# A nanobody against the helical face of CheD

The target was CheD, a probable chemoreceptor glutamine deamidase from Bacillota. Its site was a mostly helical surface, where aromatic and aliphatic side chains lay among charged ones.

Target sequence: MDVLQVKIADLQAARNSGLLITVGLGSCLGVSLYDAQNKVAGLAHILLADSKPFKENGRFGNPAKFVDTAIPLLMKKMTALGGIPEKFVAKIAGGSQIFYSANNLSNIGEKNIKAARKILDFYQVPIVGEDVGGNYGRTMRLFVNSGRVLISTAGKGEREI

Starting nanobody: QVQLQESGGGLVEAGGSLRLSCLGSGLDLYESKVGWFRQAPGKEREFVASIIPLVGKINYADSVKGRFTISRDNAKNTVYLQMSSLKPEDTAVYYCAGRSAFTPAVWGQGTQVTVSS

This is the structural model for those sequences.
């Protein structure tokens, strides 16, 4: 079984077989998309919710970094592999708050979760599984042949979402 | 600068056809939710048709189903409203509106459609 590692601020799509894996989901959000009819899978490791401030400052760079740009990009890559967007379902994991700062009112993890719900709803992609929030890191594994997603946390077993 | 520009309105006899165009600038209509709305004199603006981003699922108001067709040309960044079997009741200013996931809707200036009996 081919293993494709999705690194931070990256995304990949695959068809028929393989394992898409991303590690180190703290405040970052793992988003999987799956077309069960065509066996097309996609996995993104997203850092930040909103690209707009970064586009305005000229520091946009990588579209895979942001929820609002990564999700449509992943959908386009999956469509190029024969995926049908009307068939896509999503699963999300991560968005934790592992590190706290005094007087910090911003929660990157919570912002990522909220943005993903909004953008997936906008594209009419239902979220059918989730393991979000908390204060611990996660590893997310997506099996291309089935769309099964396993979540693991250090010192705990795996759980399916 | 995000702008939408409607065109294609005019005077047409009942039973006739027109095609309206909505040209996007600064907004990618393929990745946007785009809708057509209309406002007749003395009436509130009403929904006509919409197309959602990427997937392109289409919705129509009941009053126009079977007569109007919304479509998209991604290469031209343009959304169309093909209107057929026009009735005097279709007389209105037609507006195009578009939005991305995190932004409010942007509206065009409107194009007048007048259907004579």

Every structure and effect on binding described here was computed, not measured. Numbering runs sequentially along each chain, following no antibody scheme. Each variant was made from the parent, meaning the best design so far, and only improvements were carried forward.

## The loops around target Lys76 and Phe122

The first variant had arginine in place of Glu31 in CDR1 and glutamine in place of Phe102 in CDR3. The glutamate had formed a salt bridge with target Lys76, while the phenylalanine lay against target Asp50, Asp68, Ala115 and Lys118. The predicted hold was much weaker, and no reliable binding mode emerged. Charge reversal beside the lysine, loss of the ring, or both could have been responsible.

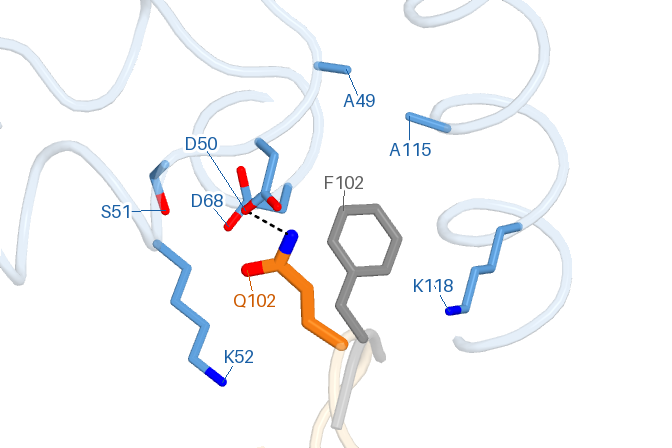
Glutamine (orange) in place of Phe102 (gray), with target Asp50, Asp68 and Lys118 in blue. The close-ups each come from a single predicted structure, whose polar contacts are dashed; the discussion ignores those that don't recur across predictions.

Next came tryptophan in place of Leu54 in CDR2 and leucine in place of Ala101 in CDR3. Leu54 had nestled against target Pro72, Met75 and Tyr123, and Ala101 against target Ile119 and Phe122. The pair left the modelled grip far looser, with the nanobody's placement uncertain. Perhaps one or both spots lacked room for a larger side chain.

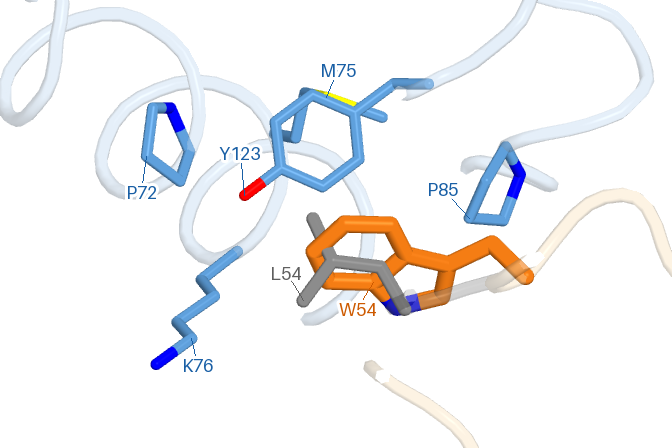
Tryptophan in place of Leu54, beside target Pro72, Met75 and Tyr123.

In CDR3, isoleucine in place of Arg99, which had leaned on target Phe122, was combined with methionine in place of Ala101 and glutamate in place of Phe102. This binder was predicted to stick far worse than the parent and had no dependable orientation. A carboxylate near target Asp50 and Asp68 was one plausible liability.

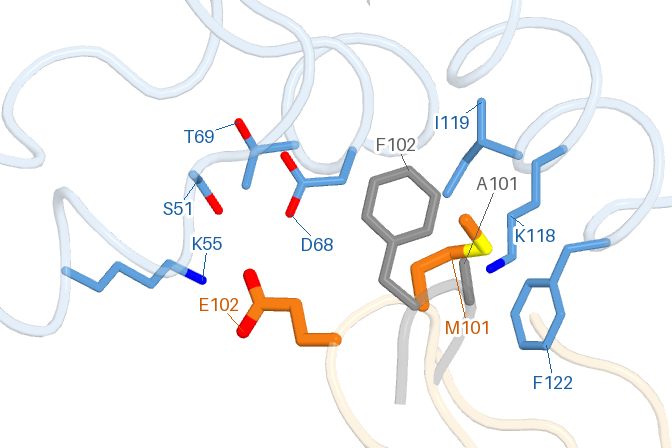
Glutamate 102 and methionine 101, overlaid on the parent's pose, near target Asp68, Ile119 and Phe122.

Another variant had arginine in place of Tyr30, glycine in place of Ser100 and leucine in place of Phe102. The CDR1 tyrosine had rested on target Lys76, and the serine had grazed target Phe122. It was expected to bind more tightly and became the parent. Leu102 gave up target Ala115 for Ile119, perhaps a better fit for a branched side chain. Binder Lys57 gained a hydrogen bond to target Gln124, although Arg30 had no lasting partner and Glu31 stopped packing against target Lys76.

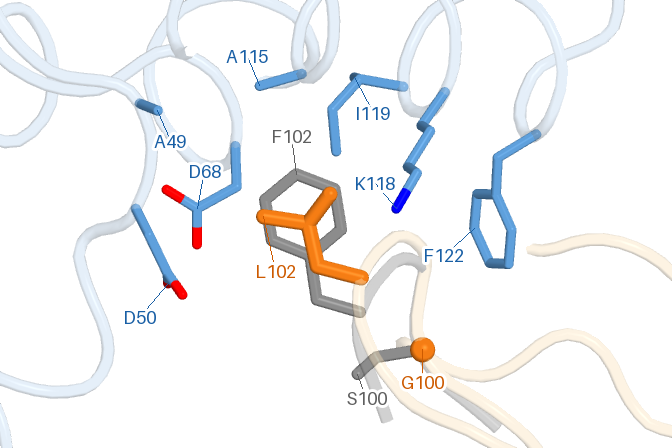
Leucine in place of Phe102 and glycine in place of Ser100, with target Asp68, Ile119 and Phe122.

CDR3 then received leucine in place of Arg99, asparagine in place of Gly100 and alanine in place of Leu102, altering the stretch that covered target Phe122, Ile119 and Lys118. Predicted affinity was severely compromised, and no convincing complex formed. Alanine was probably too short to fill the leucine's space, though the other changes may have contributed.

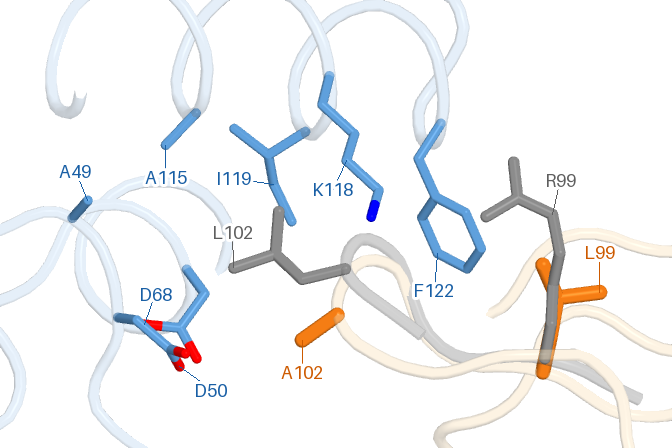
Alanine in place of Leu102 and leucine in place of Arg99, with target Lys118, Ile119 and Phe122.

## CDR2 and CDR1 around target Tyr123

In CDR2, serine went in place of Pro53, which had touched target Phe122 and Tyr123, and isoleucine in place of Val55, which had touched target Pro85 and Glu86. This binder was expected to bind far more avidly, and both changes were kept. Ser53 made no persistent contact, but Ile55 lay across target Pro85, Tyr123 and Gln124, while binder Ile52 left Gln124. In CDR1, Asp28 gained a salt bridge to target Lys76, and Glu31 settled against target Pro72 and Lys76. The larger aliphatic group, the removal of proline, or both may have seated the loops better.

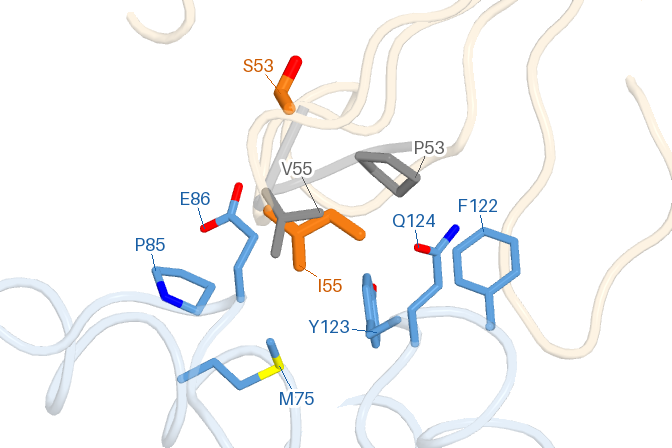
Isoleucine in place of Val55 and serine in place of Pro53, with target Pro85, Tyr123 and Gln124.

Threonine in place of Glu31 was paired with proline in place of Ala101. Besides its packing, the glutamate had made a salt bridge to target Lys76 and a backbone hydrogen bond to target Tyr123. The computed hold was essentially unchanged, so the parent stayed. Thr31 lost the lysine but kept the hydrogen bond and target Pro72, and Pro101 touched target Ile119 and Phe122 as alanine had. That salt bridge seemed dispensable here.

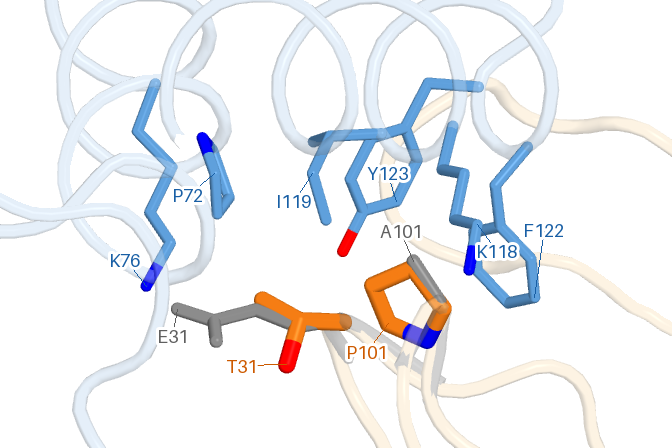
Threonine in place of Glu31 and proline in place of Ala101, with target Lys76, Ile119 and Tyr123.

## Target Phe122 and its flanks

Proline in place of Ala101 appeared again, now with leucine in place of Lys33, a CDR1 residue lying on target Phe122. Together they left the predicted hold much looser, although both positions kept their partners. Since proline had been tolerated before, suspicion fell on losing the lysine, whose positive charge can interact favorably with an aromatic ring.

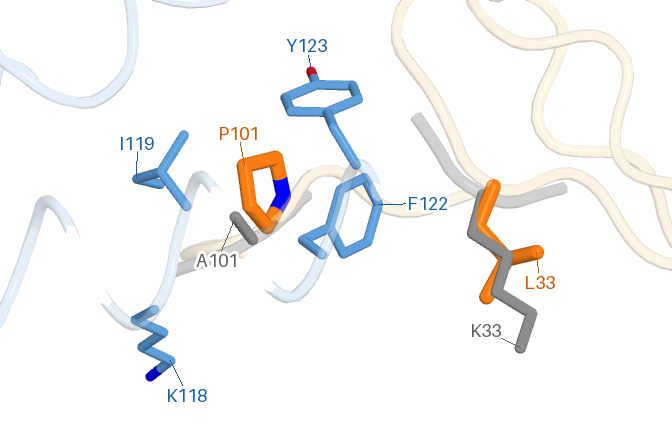
Proline in place of Ala101 and leucine in place of Lys33, with target Ile119 and Phe122.

Glutamate in place of Gly100, at the edge of target Phe122, came with lysine in place of Leu102, which had contacted target Asp50, Asp68, Lys118 and Ile119. This binder was modelled as sticking far worse than the parent. Lys102 formed salt bridges with both aspartates, but CDR1 lost the Asp28 salt bridge and the Glu31 packing. The new ion pairs apparently did not repay those losses or the cost of stripping water from the charges.

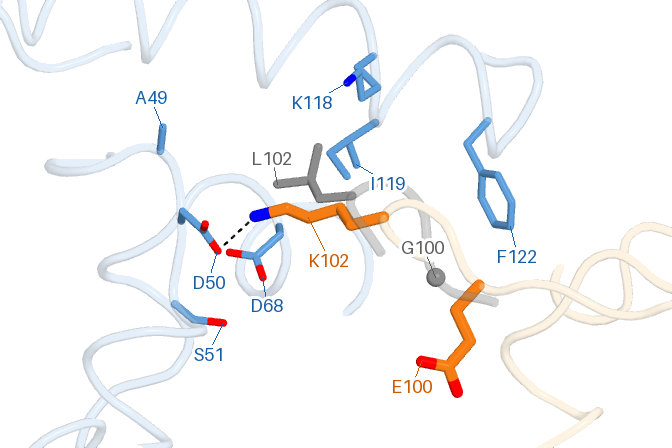
Lysine in place of Leu102 and glutamate in place of Gly100, with target Asp50, Asp68 and Phe122.

Phenylalanine in place of Arg30, which by now rested on target Lys76, was joined by leucine in place of Gly100. The variant was expected to bind more tightly and became the parent. Phe30 still lay on the lysine, and Leu100 only brushed target Phe122 and Tyr123. The contacts explained little, though removing a positive charge beside the lysine may have helped.

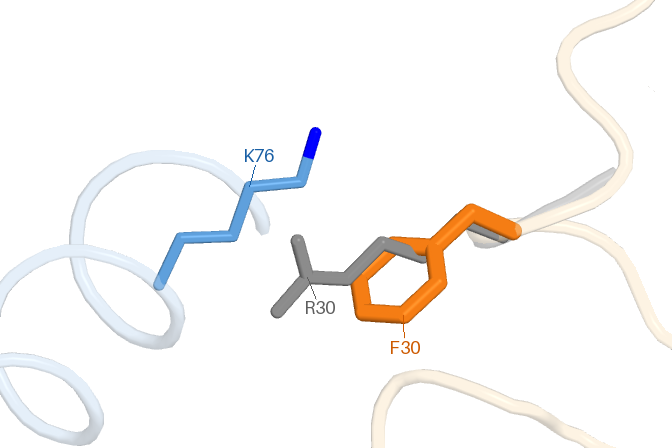
Phenylalanine in place of Arg30, beside target Lys76.

The next variant had asparagine in place of Lys57, a CDR2 neighbor of target Gln124, and tyrosine in place of Ala101, over target Ile119 and Phe122. Computed affinity fell sharply. Asn57 scarcely reached the glutamine, and the nanobody shifted. Tyr101 spread onto target Asp68, Ala115 and Lys118, while Leu102 lost target Asp50, Asp68 and Lys118, suggesting that the ring had crowded out its neighbor.

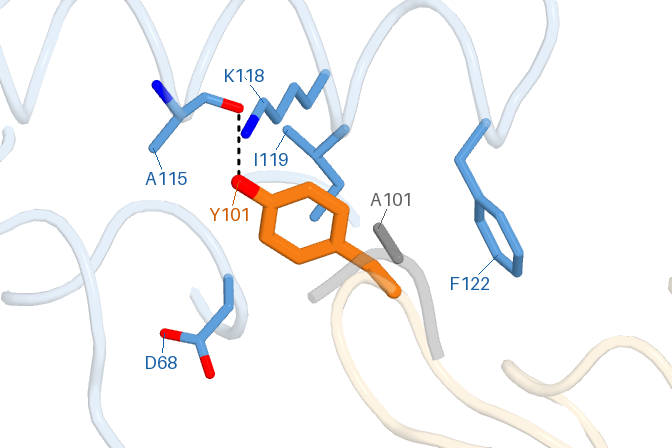
Tyrosine in place of Ala101, with target Asp68, Lys118 and Phe122.

## The surface from target Met75 to Gln124

Threonine went in place of Leu54, then seated among target Pro72, Met75, Lys76 and Tyr123, and asparagine in place of Arg99, on target Phe122. The binder was expected to bind far less avidly and could not be placed with confidence. These shorter polar side chains probably covered the nonpolar surfaces poorly.

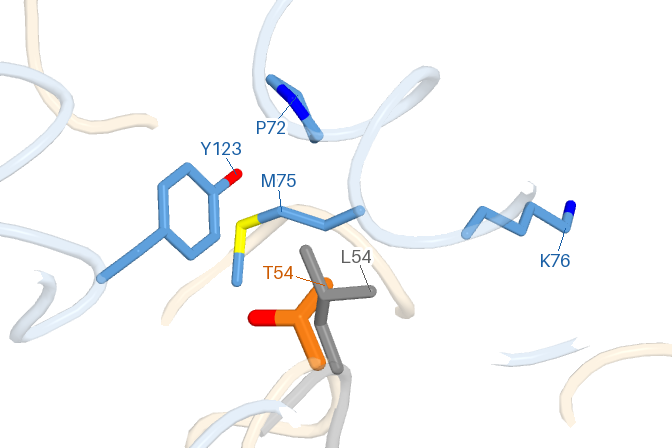
Threonine in place of Leu54, with target Pro72, Met75, Lys76 and Tyr123.

CDR2 next took arginine in place of Ile52 and glutamine in place of Ile55, both of which touched target Tyr123 in the parent. The predicted hold was much weaker. Arg52 lay against target Gln124 instead, while Gln55 contacted target Pro85 and Glu86 and hydrogen-bonded to the Tyr123 backbone. Binder Ser53 now met the tyrosine, but polar contacts seemed a poor exchange for aliphatic packing.

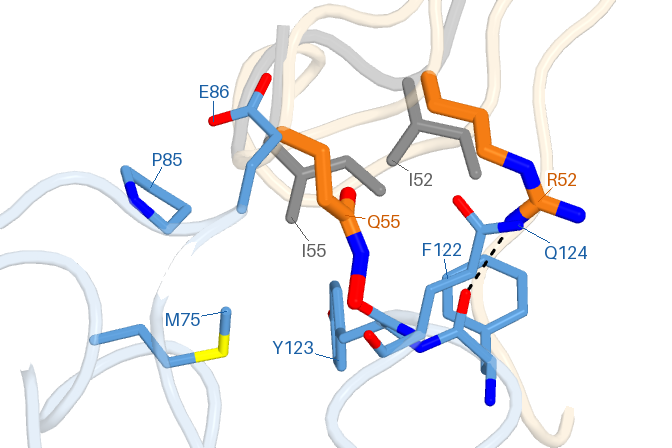
Glutamine in place of Ile55 and arginine in place of Ile52, with target Pro85, Tyr123 and Gln124.

Asparagine in place of Ser32, which had skimmed target Phe122, accompanied valine in place of Ile52 and arginine in place of Lys57, by target Tyr123 and Gln124 respectively. These left the modelled grip far looser. Asn32 had no stable partner, yet Val52 kept the tyrosine and Arg57 added a hydrogen bond to the glutamine. The contacts did not account for so large a loss.

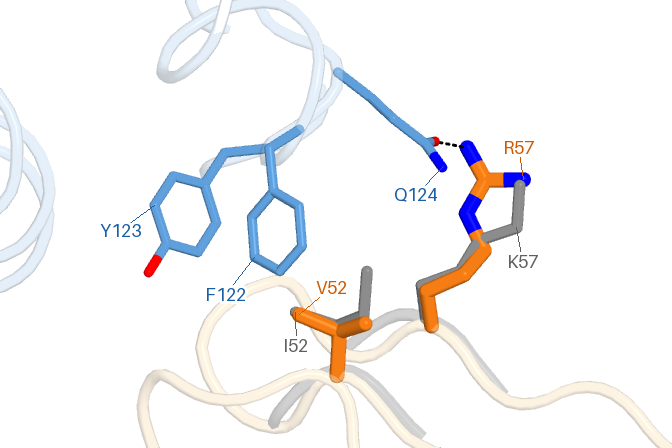
Valine in place of Ile52 and arginine in place of Lys57, with target Tyr123 and Gln124.

Proline in place of Lys33 came with phenylalanine in place of Leu100. Both old residues had met target Phe122, the leucine only lightly. This binder was predicted to stick far worse, with no well-defined docking. Proline removed the charge and may have distorted CDR1, though the added ring could also have interfered.

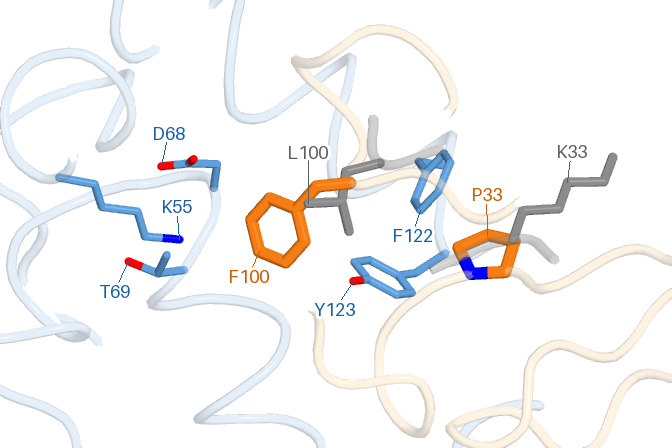
Proline in place of Lys33 and phenylalanine in place of Leu100, with target Phe122 and Tyr123.

Arginine in place of Ile55 and glutamine in place of Lys57, both neighbors of target Gln124, were combined with valine in place of Leu100. The variant was expected to bind much less tightly. Arg55 hydrogen-bonded to the target's Tyr123 backbone and Gln57 to its Gln124, while Val100 grazed its Phe122. However, position 55 lost target Pro85 and Glu31 stopped packing against target Lys76, which may have outweighed the new bonds.

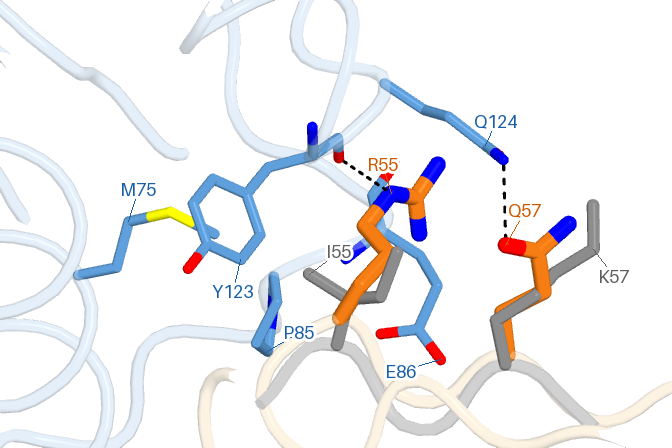
Arginine in place of Ile55 and glutamine in place of Lys57, with target Pro85, Tyr123 and Gln124.

Methionine went in place of both Lys33 and Leu100, beside target Phe122, and isoleucine in place of Leu54, beside target Met75 and Lys76. Predicted affinity was heavily compromised. Met33 kept the phenylalanine and Met100 skimmed it, but Ile54 lost target Lys76 and binder Ile52 lost target Tyr123. Altered branching at 54 or the missing charge at 33 could have been responsible.

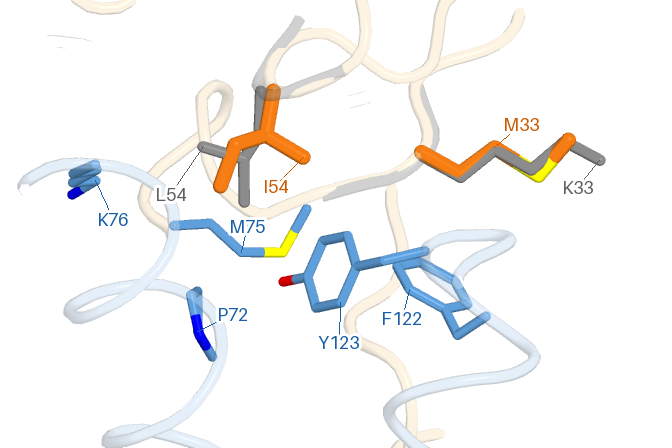
Isoleucine in place of Leu54 and methionine in place of Lys33, with target Met75, Lys76 and Phe122.

## The whole interface

The best design carried Phe30, Ser53, Ile55, Leu100 and Leu102, and was predicted to bind far better than the starting nanobody.

Final sequence: QVQLQESGGGLVEAGGSLRLSCLGSGLDLFESKVGWFRQAPGKEREFVASIISLIGKINYADSVKGRFTISRDNAKNTVYLQMSSLKPEDTAVYYCAGRLALTPAVWGQGTQVTVSS

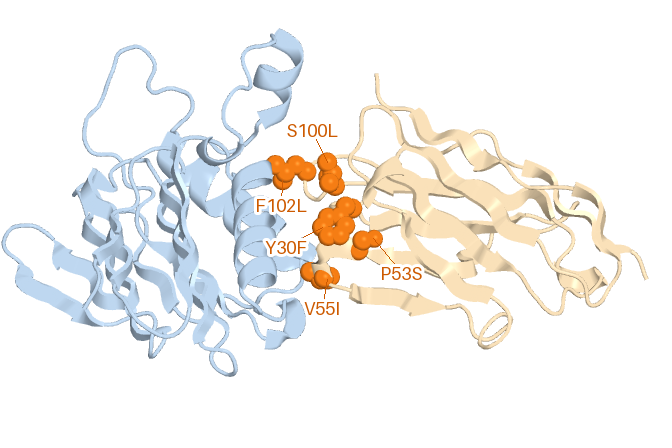
The final complex, with CheD pale blue, the nanobody pale orange and side chains that differ from the start as orange spheres.

The predictions favored aliphatic packing by binder Ile52, Leu54 and Ile55 around target Tyr123, with Lys57 beside target Gln124. On target Phe122 they favored keeping binder Lys33 and Arg99, with a compact residue at 101 and leucine at 102 reaching target Ile119. Near target Lys76, the preferred binder offered an acidic Asp28 and an aromatic Phe30, while position 31 tolerated threonine.

The predictions argued against bulk at 101, charged or polar residues at 102, replacing Leu54, and trading CDR2 packing for hydrogen bonds. Because every variant combined several changes, these preferences for individual positions remain inferences.